# Editing an antibody Fv against a PepSY domain-containing protein

The target was a PepSY domain-containing protein from Pseudomonadota: MKPILASLTLAFLAAAATQPAHADRMRCAPVPAGQWMAIEKVIAKAEALGYTVRETKKDDGCWKVKGFDRNGAKVSIYLDPASGEIVR

The starting Fv, numbered sequentially along each chain, was: VH: QVQLVQSGAEVKKPGASVKVSCKAFGYTFIYIDIHWVRQAPGQGLEWVGWIYPGSGRANYAQKFQGRVTMTRDTSISTAYMELSRLRSDDTAVYYCARNGDGSWWLPIWGQGTMVTVSS VL: DIQMTQSPSSVSASVGDRVTIACRASESISSDLNWYQQRPGKAPQLLIYAASNLQSGVPSRFSGSGSGTDFTLTINSLQPEDFATYYCQQDYTDSSTFGGGTKLEIK

Folding the sequences together gives this model.
């Protein structure tokens, strides 16, 4: 026999879940201002990886480097402000 | 508020050198590169090169390789273009220009510096 | 070196006309093509970036199109303030180049 469709309206009583503090997820983990790698060292690290640097600024909790890769293609990379490691 | 202010007009003889300055205002000078572009009287725009003040690294158009040097002084937020072994066809207005934030195009230009090379 | 060829080198037109200016790259530059307006005695001003995007404050009568090697700037309903020289510029490589310019003159 064909099944009877019963509409079950599930009332979700969402408990007022305490949202975690701040949903902003920066690309890089927070680093105190005094622990940021100096811009000169960040530029030098990017150059050592083979990038031609055209812009470096603080963005999204990271050092953001804009330039060209070894193949001459436009690229933006993010570097951890404390370690200088590339953040993907 | 971002502004580029260039040095005044120059008159030079053939064989001399000229150094044009470009002082930056309203942003962090070492963050973004500066381009140099020239225009001979009645002629089009000609890209000369760029300097990145954060590193002091520069890249020059092939035509100017060996005659142009781009430098900067980060303590006074000023970029320089020096052109050596001048000849009459180097007579031009020389502009500095800056990339937009996070961009590759040139929305911000200096007022230009007239360089006249005449015997 | 990427060569940028503009045509025509000059054009005479009347207020209200539609004008189209062409720019051709010697190799593919994707959409990395910008347009500048230069009025006599003034520094260039950015009009269009990345082939088709209007810079802030640029009137909607300006438009850009193209990709690869062939690009156009179109001015619909020409105004008196549009009589100027127009330049294309590639920023695809770290060695940028400009087109030779197109002078737009009033009839």
């Amino acid at each position: 026999m064909k099944p009877i469709l019963a509409s079950l309206t599930l009332a979700f009583l969402a408990a007022a879940a305490t949202q975690p503090a701040h949903a902003d997820r920066m690309r890089c983990a927070p680093v105190p201002a005094g622990q940021w790698m100096a811009i000169e060292k960040v530029i030098a690290k990017a150059e050592a990886l083979g990038y031609t640097v055209r812009e470096t600024k603080k963005d999204d909790g990271c050092w953001k480097v804009k330039g060209f890769d070894r193949n001459g293609a436009k690229v933006s990379i993010y570097l951890d402000p404390a370690s200088g490691e590339i953040v993907r | 508020q971002v502004q580029l202010v260039q040095s005044g007009a120059e008159v030079k003889k053939p064989g001399a050198s000229v150094k044009v300055s470009c002082k930056a205002f309203g942003y962090t000078f070492i963050y973004i590169d500066i381009h140099w572009v020239r225009q001979a009287p009645g002629q089009g725009l000609e890209w000369v090169g760029w300097i990145y003040p954060g590193s002091g690294r520069a890249n020059y158009a092939q035509k100017f390789q060996g005659r142009v040097t781009m430098t900067r002084d980060t303590s006074i937020s000023t970029a320089y273009m020096e052109l050596s072994r001048l000849r009459s066809d180097d007579t031009a207005v020389y502009y500095c220009a800056r990339n937009g934030d996070g961009s590759w195009w040139l929305p911000i230009w200096g007022q230009g510096t007239m360089v006249t090379v005449s015997s | 070196d990427i060569q940028m060829t503009q045509s025509p080198s000059s054009v005479s037109a009347s207020v209200g006309d539609r004008v189209t200016i062409a720019c051709r790259a010697s190799e593919s530059i994707s959409s990395d093509l910008n347009w500048y307006q230069q009025r006599p005695g003034k520094a260039p001003q950015l009009l269009i970036y990345a082939a088709s995007n209007l810079q802030s404050g640029v009137p909607s009568r300006f438009s850009g199109s193209g990709s690869g090697t062939d690009f156009t700037l179109t001015i619909n309903s020409l105004q008196p303030e549009d009589f100027a020289t127009y330049y294309c510029q590639q920023d695809y490589t770290d060695s940028s180049t400009f087109g030779g310019g197109t002078k737009l003159e009033i009839k």

All structures and changes in binding described here were predicted, not measured.

## Round 1: VH Gly102Trp

VH Gly102, in CDR-H3, made a backbone hydrogen bond to target Glu55. The tryptophan variant was predicted to associate far less readily than the starting design, which remained the incumbent. No reliable complex emerged, so any difficulty accommodating the indole in this background was conjecture.

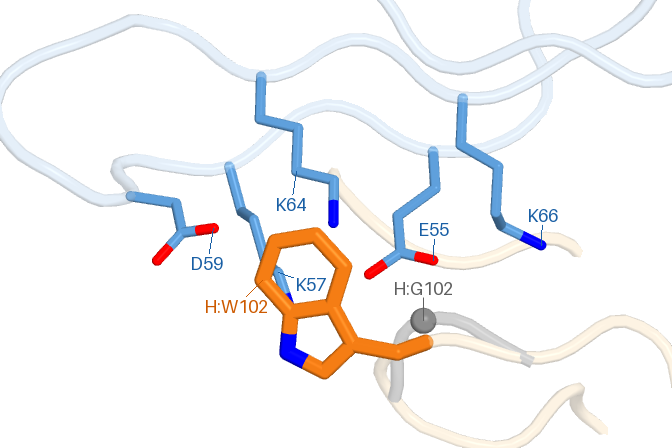
VH Gly102Trp overlaid on the earlier pose, with the old residue gray, the new orange, and target Glu55, Lys57, Asp59, Lys64 and Lys66 blue. Throughout, dashed lines are the polar contacts of just the one model drawn; the text goes by what most predictions agree on, which may be fewer bonds.

## Round 2: VH Arg57His

VH Arg57, in CDR-H2, only grazed target Glu47. The histidine variant was predicted to bind far worse and was dropped. Its placement was uncertain, although a shorter, mostly neutral side chain may have forfeited attraction to the glutamate.

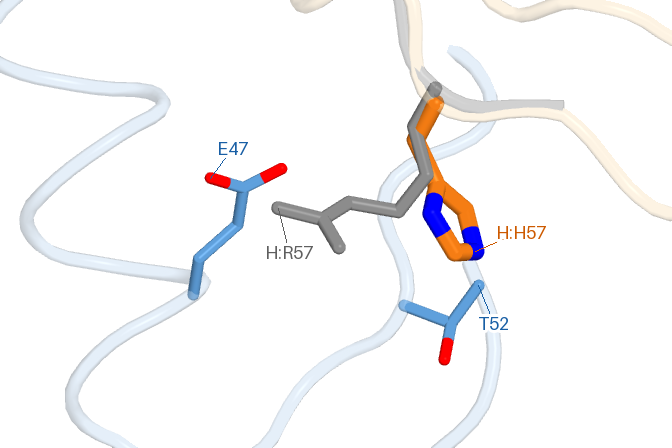
VH Arg57His overlaid on the earlier pose, near target Glu47 and Thr52.

## Round 3: VH Arg57Leu/VL Tyr92Leu

Leucine replaced both VH Arg57, near target Glu47, and VL Tyr92, which brushed target Phe68 and Lys74 from CDR-L3. Modelling indicated severely impaired binding, and the incumbent stood. Without a dependable structure, the loss could not be traced to either edit.

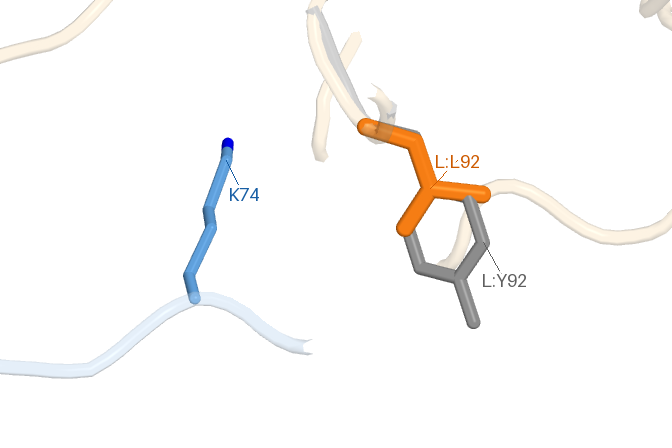
VL Tyr92Leu overlaid on the earlier pose, near target Lys74.

## Round 4: VH Ser103Thr

VH Ser103 made a backbone hydrogen bond to target Lys66. Predicted binding was greatly diminished by threonine, and serine stayed. The variant had no convincing pose; β-branching may have disturbed the CDR-H3 conformation.

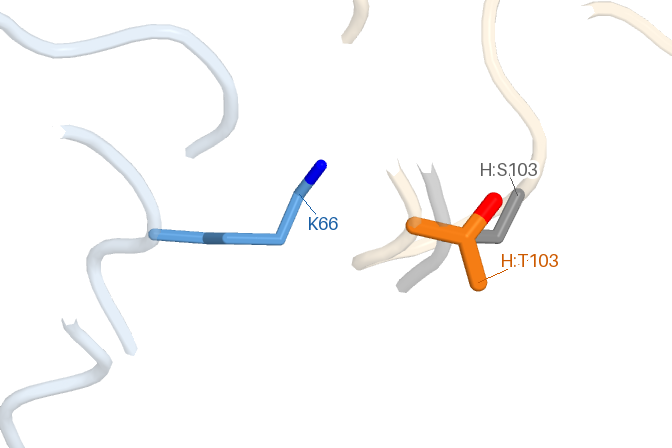
VH Ser103Thr overlaid on the earlier pose, beside target Lys66.

## Round 5: VH Tyr31Ser/Asp33Glu

In CDR-H1, VH Tyr31 rested against target Ile39, Thr56 and Lys57, while VH Asp33 formed a salt bridge with target Arg54. Their backbones paired with those of Thr56 and Arg54, respectively. Against the incumbent, the double edit likely won on predicted binding, and it was carried forward.

Both backbone bonds survived, although Ser31 gave up the aromatic packing and VH His35 lost its hydrogen bond to Arg54. Glu33 bridged to target Lys66 as well as Arg54. Its longer reach plausibly suited these basic strand residues, but neither edit was tested alone.

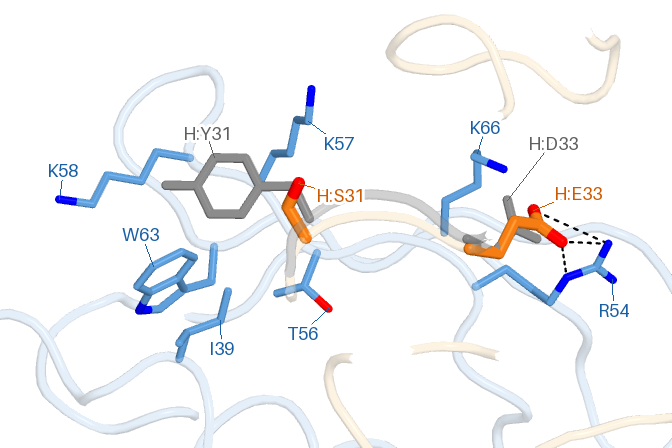
VH Tyr31Ser/Asp33Glu with target Ile39, Arg54, Thr56, Lys57 and Lys66.

## Round 6: VH Ile32Arg/Glu33Asp

VH Ile32 lay against target Glu55, and VH Glu33 bridged target Arg54 and Lys66. The variant was predicted to associate far less readily and was discarded. Arg32 touched Glu55 without forming a salt bridge. Asp33 kept the Arg54 bridge but lost its backbone bond and the Lys66 bridge. The shorter acid may have contributed, though contacts also shifted elsewhere.

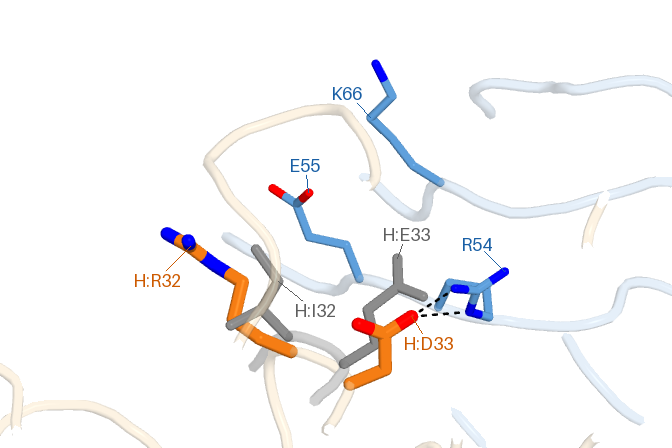
VH Ile32Arg/Glu33Asp with target Arg54, Glu55 and Lys66.

## Round 7: VH Ile30Val

VH Ile30, in CDR-H1, made hydrophobic contact with Ile39 on a target helix. The valine variant was predicted to bind far worse and was set aside. It yielded no trustworthy structure to explain why one carbon cost so much here.

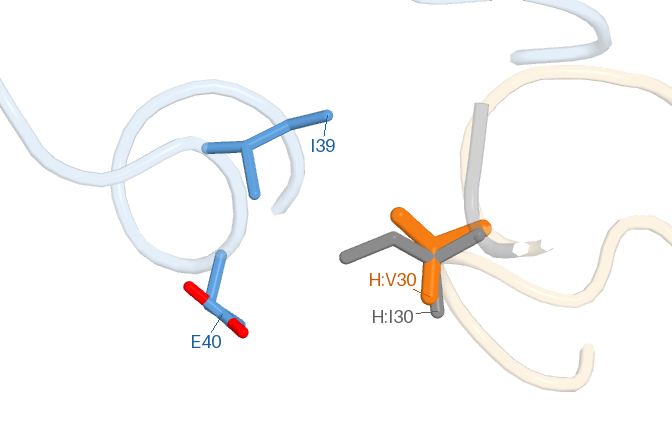
VH Ile30Val overlaid on the earlier pose, near target Ile39 and Glu40.

## Round 8: VH Glu33Asp/VL Asp94Ser

In the incumbent, both acids formed salt bridges with target Arg54; VH Glu33 also reached target Lys66, and VL Asp94 touched target Phe68. The model reported greatly impaired binding, so neither edit was kept. Asp33 held Arg54 but not Lys66, and Ser94 retained only the Phe68 contact. Weaker charge pairing was a plausible cause.

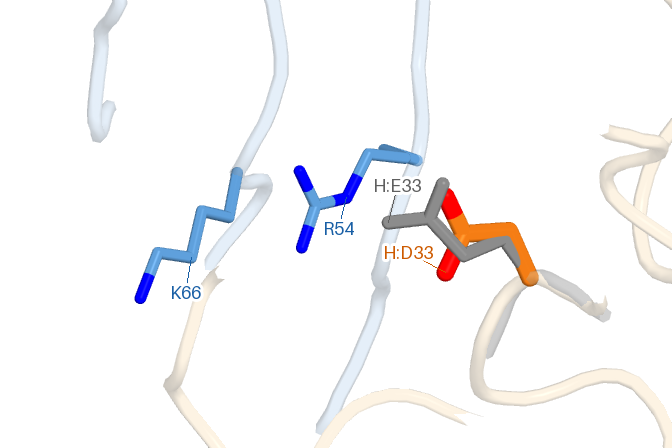
VH Glu33Asp with target Arg54 and Lys66.

## Round 9: VH Tyr52Gln

VH Tyr52, in CDR-H2, covered target Ile43, Val53, Arg54 and Glu55 and hydrogen-bonded to Thr56. Predicted binding was enhanced by glutamine, and this variant became the incumbent.

Gln52 lay against target Arg54 and hydrogen-bonded to its backbone. VH His35 regained its bond to Arg54 and VH Ile30 reached target Glu40, while VH Glu33 lost its bridge to target Lys66, which was evidently dispensable here. An amide able to satisfy the strand's backbone apparently served better than a broad aromatic contact.

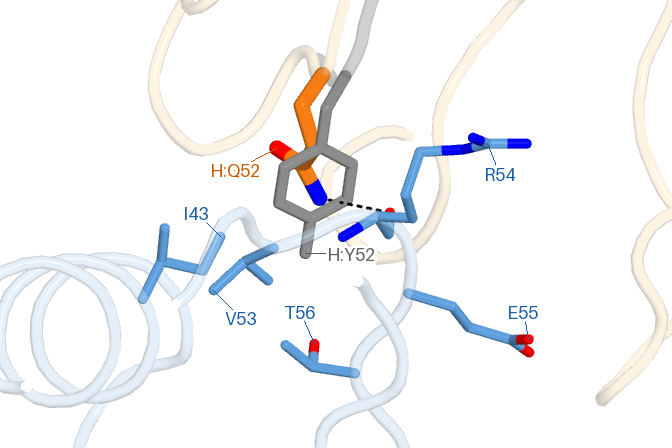
VH Tyr52Gln with target Ile43, Val53, Arg54, Glu55 and Thr56.

## Round 10: VH Trp50Arg/Gly54Leu

In CDR-H2, VH Trp50 pressed against target Thr52 and Arg54, while VH Gly54 skimmed target Glu40 and Ile43. The pair likely lost on predicted binding, by a wide margin, and was rejected. Leu54 settled against those helix residues, but Arg50 made little contact, and VH His35 and Gln52 lost their bonds to target Arg54. Replacing an aromatic neighbour of that arginine with a like charge may have outweighed the new packing.

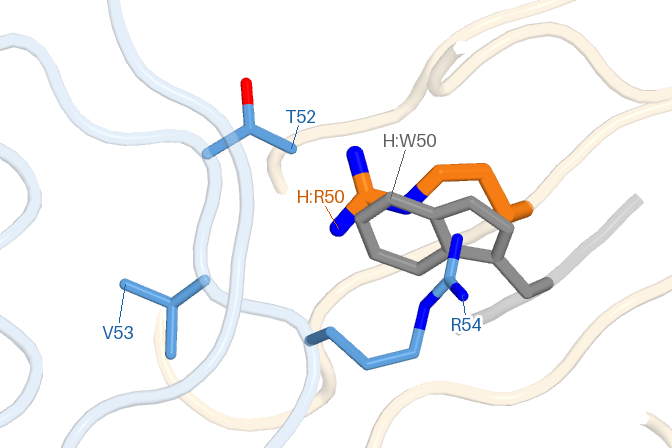
VH Trp50Arg with target Thr52, Val53 and Arg54.

## Round 11: VH Ser31Ile/Gln52Leu

VH Ser31 and Gln52 hydrogen-bonded to the target backbone at Thr56 and Arg54, respectively. The variant was predicted to associate far less readily, leaving the incumbent in place. Ile31 preserved its backbone bond, whereas Leu52 moved onto target Ile43 and Val53. Leucine's inability to replace the amide's hydrogen bond offered a reason, although the edits were not separated.

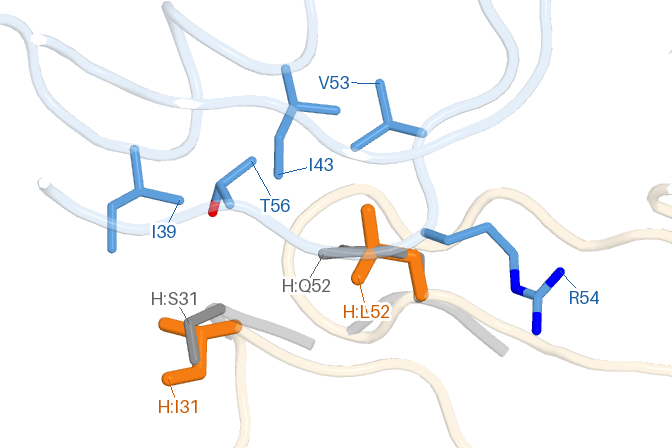
VH Ser31Ile/Gln52Leu with target Ile39, Ile43, Val53, Arg54 and Thr56.

## Round 12: VH Ile32Asn/Gln52Leu

VH Ile32 contacted target Glu55, and VH Gln52 held the backbone of target Arg54. The variant was expected to bind far worse and was dropped. Its contacts were unresolved, but the result was consistent with a preference for the amide at VH position 52.

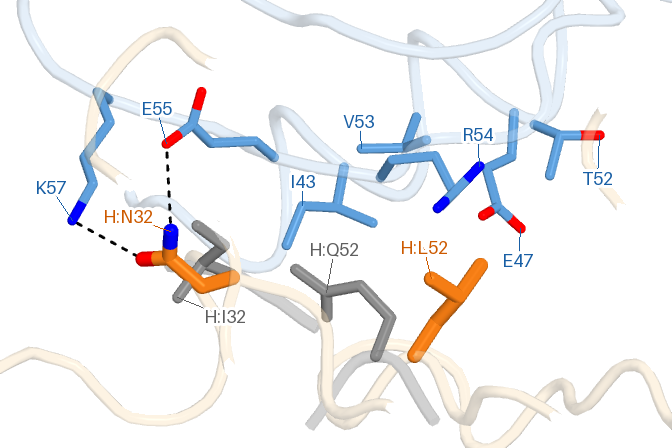
VH Ile32Asn/Gln52Leu with target Ile43, Val53, Arg54 and Glu55.

## Round 13: VH Asn99Leu/Ser103Gly

In CDR-H3, VH Asn99 lightly touched target Arg54 and Lys66, and VH Ser103 made a backbone bond to Lys66. Modelling indicated impaired binding, and the incumbent stood. Leu99 leaned on Arg54, which lost its hydrogen bonds to VH His35 and Gln52, while the Lys66 bond passed to VH Gly102. Nonpolar contact was perhaps a poor exchange for the arginine's polar partners; Gly103 may also have loosened the loop.

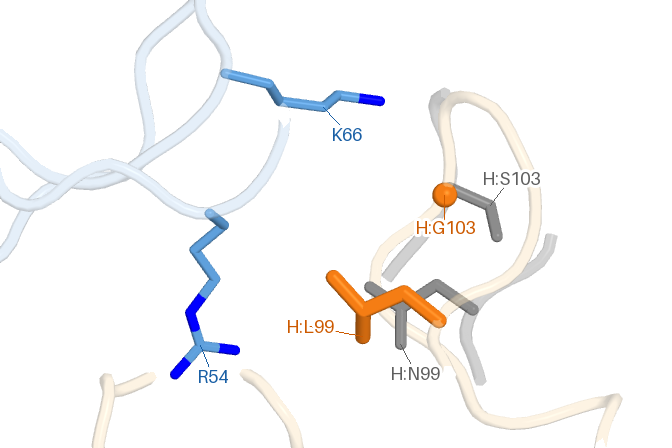
VH Asn99Leu/Ser103Gly with target Arg54 and Lys66.

## Round 14: VH Ser31Asn/Trp104Asp

VH Ser31 paired with the backbone of target Thr56, while VH Trp104, in CDR-H3, spanned target Arg54, Lys66, Gly67, Phe68 and Lys74. Predicted binding was sharply diminished by the edits, and neither was retained. No credible pose resulted. Even among basic residues, a small acid probably could not replace the indole's broad surface.

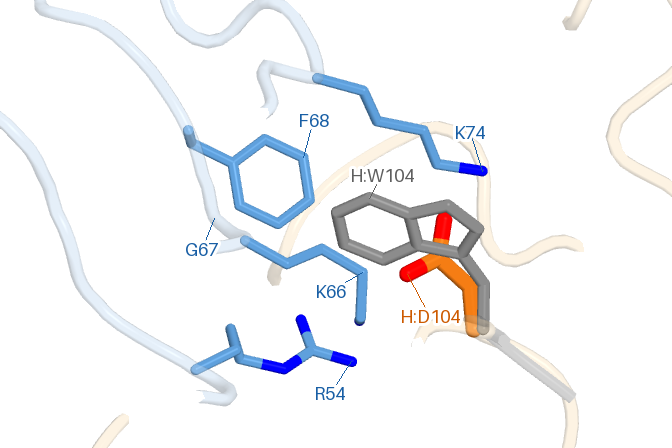
VH Trp104Asp overlaid on the earlier pose, with target Arg54, Lys66, Gly67, Phe68 and Lys74.

## Round 15: VH Ile30Val/Gly102Trp

VH Ile30 touched target Ile39 and Glu40, and VH Gly102 made its backbone bond to target Glu55. The pair likely won on predicted binding and became the incumbent.

Val30 kept both helix contacts. Trp102 retained the backbone bond and spread across target Glu55, Thr56, Lys57, Lys64, Val65 and Lys66. This packing was the likelier source of the gain, since an indole can lie along the aliphatic stems of lysines. Yet each edit alone had fared far worse in an earlier background. Intervening edits such as VH Tyr52Gln, or the pairing itself, may have made the difference.

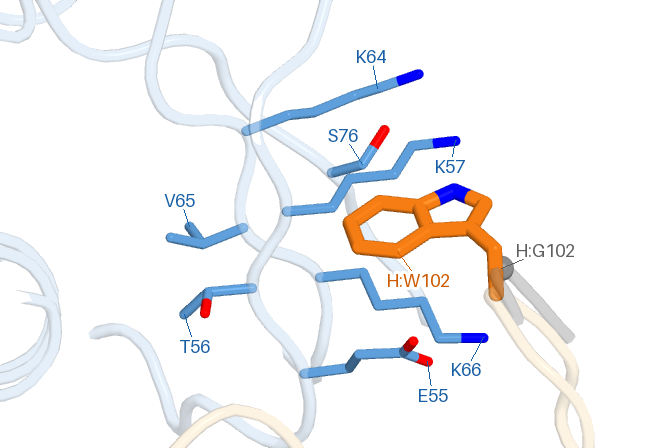
VH Gly102Trp with target Glu55, Thr56, Lys57, Lys64, Val65 and Lys66.

## Round 16: VH Asp101Ile/Trp104Gln

VH Asp101 sat near the like charge of target Glu55, and VH Trp104 covered the patch around target Phe68. The variant was predicted to associate far less readily and was discarded. Neither new residue held a steady contact, and VH His35 and Trp102 lost hydrogen bonds to the target. Losing the indole probably outweighed any relief of repulsion and the contacts gained elsewhere.

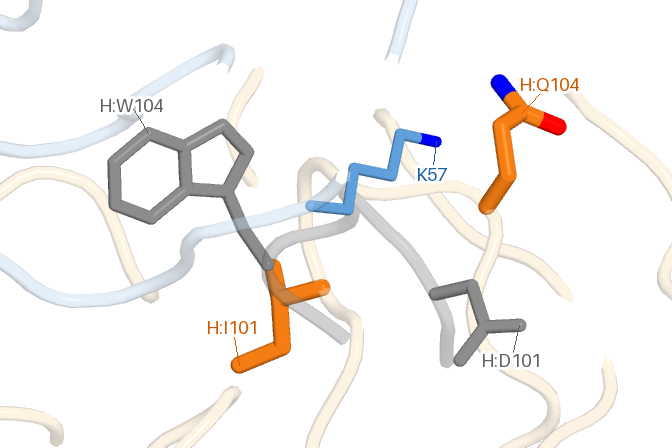
VH Asp101Ile/Trp104Gln near target Lys57, with the earlier binder overlaid on the new pose.

## Round 17: VH Arg57Lys/Trp104Arg

VH Arg57 now touched and hydrogen-bonded to target Thr52, while VH Trp104 lay among target Arg54, Lys66, Phe68 and Lys74. The variant was predicted to bind far worse, and the incumbent stayed. Its pose was uncertain. Arg104 may have been repelled by the basic patch, although Lys57 could also have contributed.

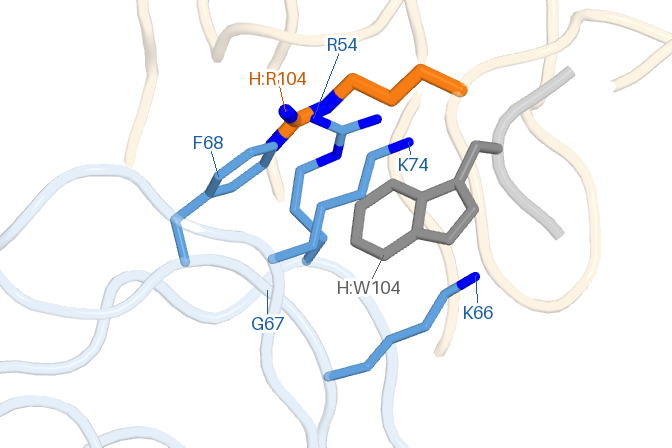
VH Trp104Arg overlaid on the earlier pose, with target Arg54, Lys66, Gly67, Phe68 and Lys74.

## The final design: VH Ile30Val/Tyr31Ser/Asp33Glu/Tyr52Gln/Gly102Trp

The best design came from round 15, left VL unchanged, and was predicted to bind far better than the start: VH: QVQLVQSGAEVKKPGASVKVSCKAFGYTFVSIEIHWVRQAPGQGLEWVGWIQPGSGRANYAQKFQGRVTMTRDTSISTAYMELSRLRSDDTAVYYCARNGDWSWWLPIWGQGTMVTVSS VL: DIQMTQSPSSVSASVGDRVTIACRASESISSDLNWYQQRPGKAPQLLIYAASNLQSGVPSRFSGSGSGTDFTLTINSLQPEDFATYYCQQDYTDSSTFGGGTKLEIK

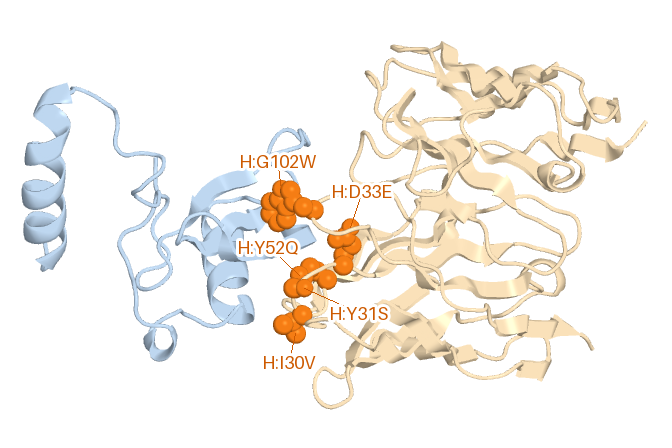
The final complex, with the target pale blue, the binder pale orange, and side chains differing from the start as orange spheres.

The predictions favored a binder that surrounded target Arg54 with an acid at VH 33, preferably glutamate, hydrogen-bonding partners at VH His35 and Gln52, and aromatic surfaces at VH Trp50 and Trp104. The backbone at VH 31 and 33 paired with the target strand, and a small side chain sufficed at 31. A branched aliphatic residue at VH 30 met the target helix, while VL Asp32 and Asp91 paired with target Lys74. Tryptophan at VH 102 added broad packing, but was favored only alongside the other retained edits.

The predictions disfavored variants that put charged or polar residues in place of VH Trp50 or Trp104, or leucine at VH 52 or 99, though each of these came with a second edit. They also favored keeping VH Arg57 and Ser103, despite the modest contacts those residues made.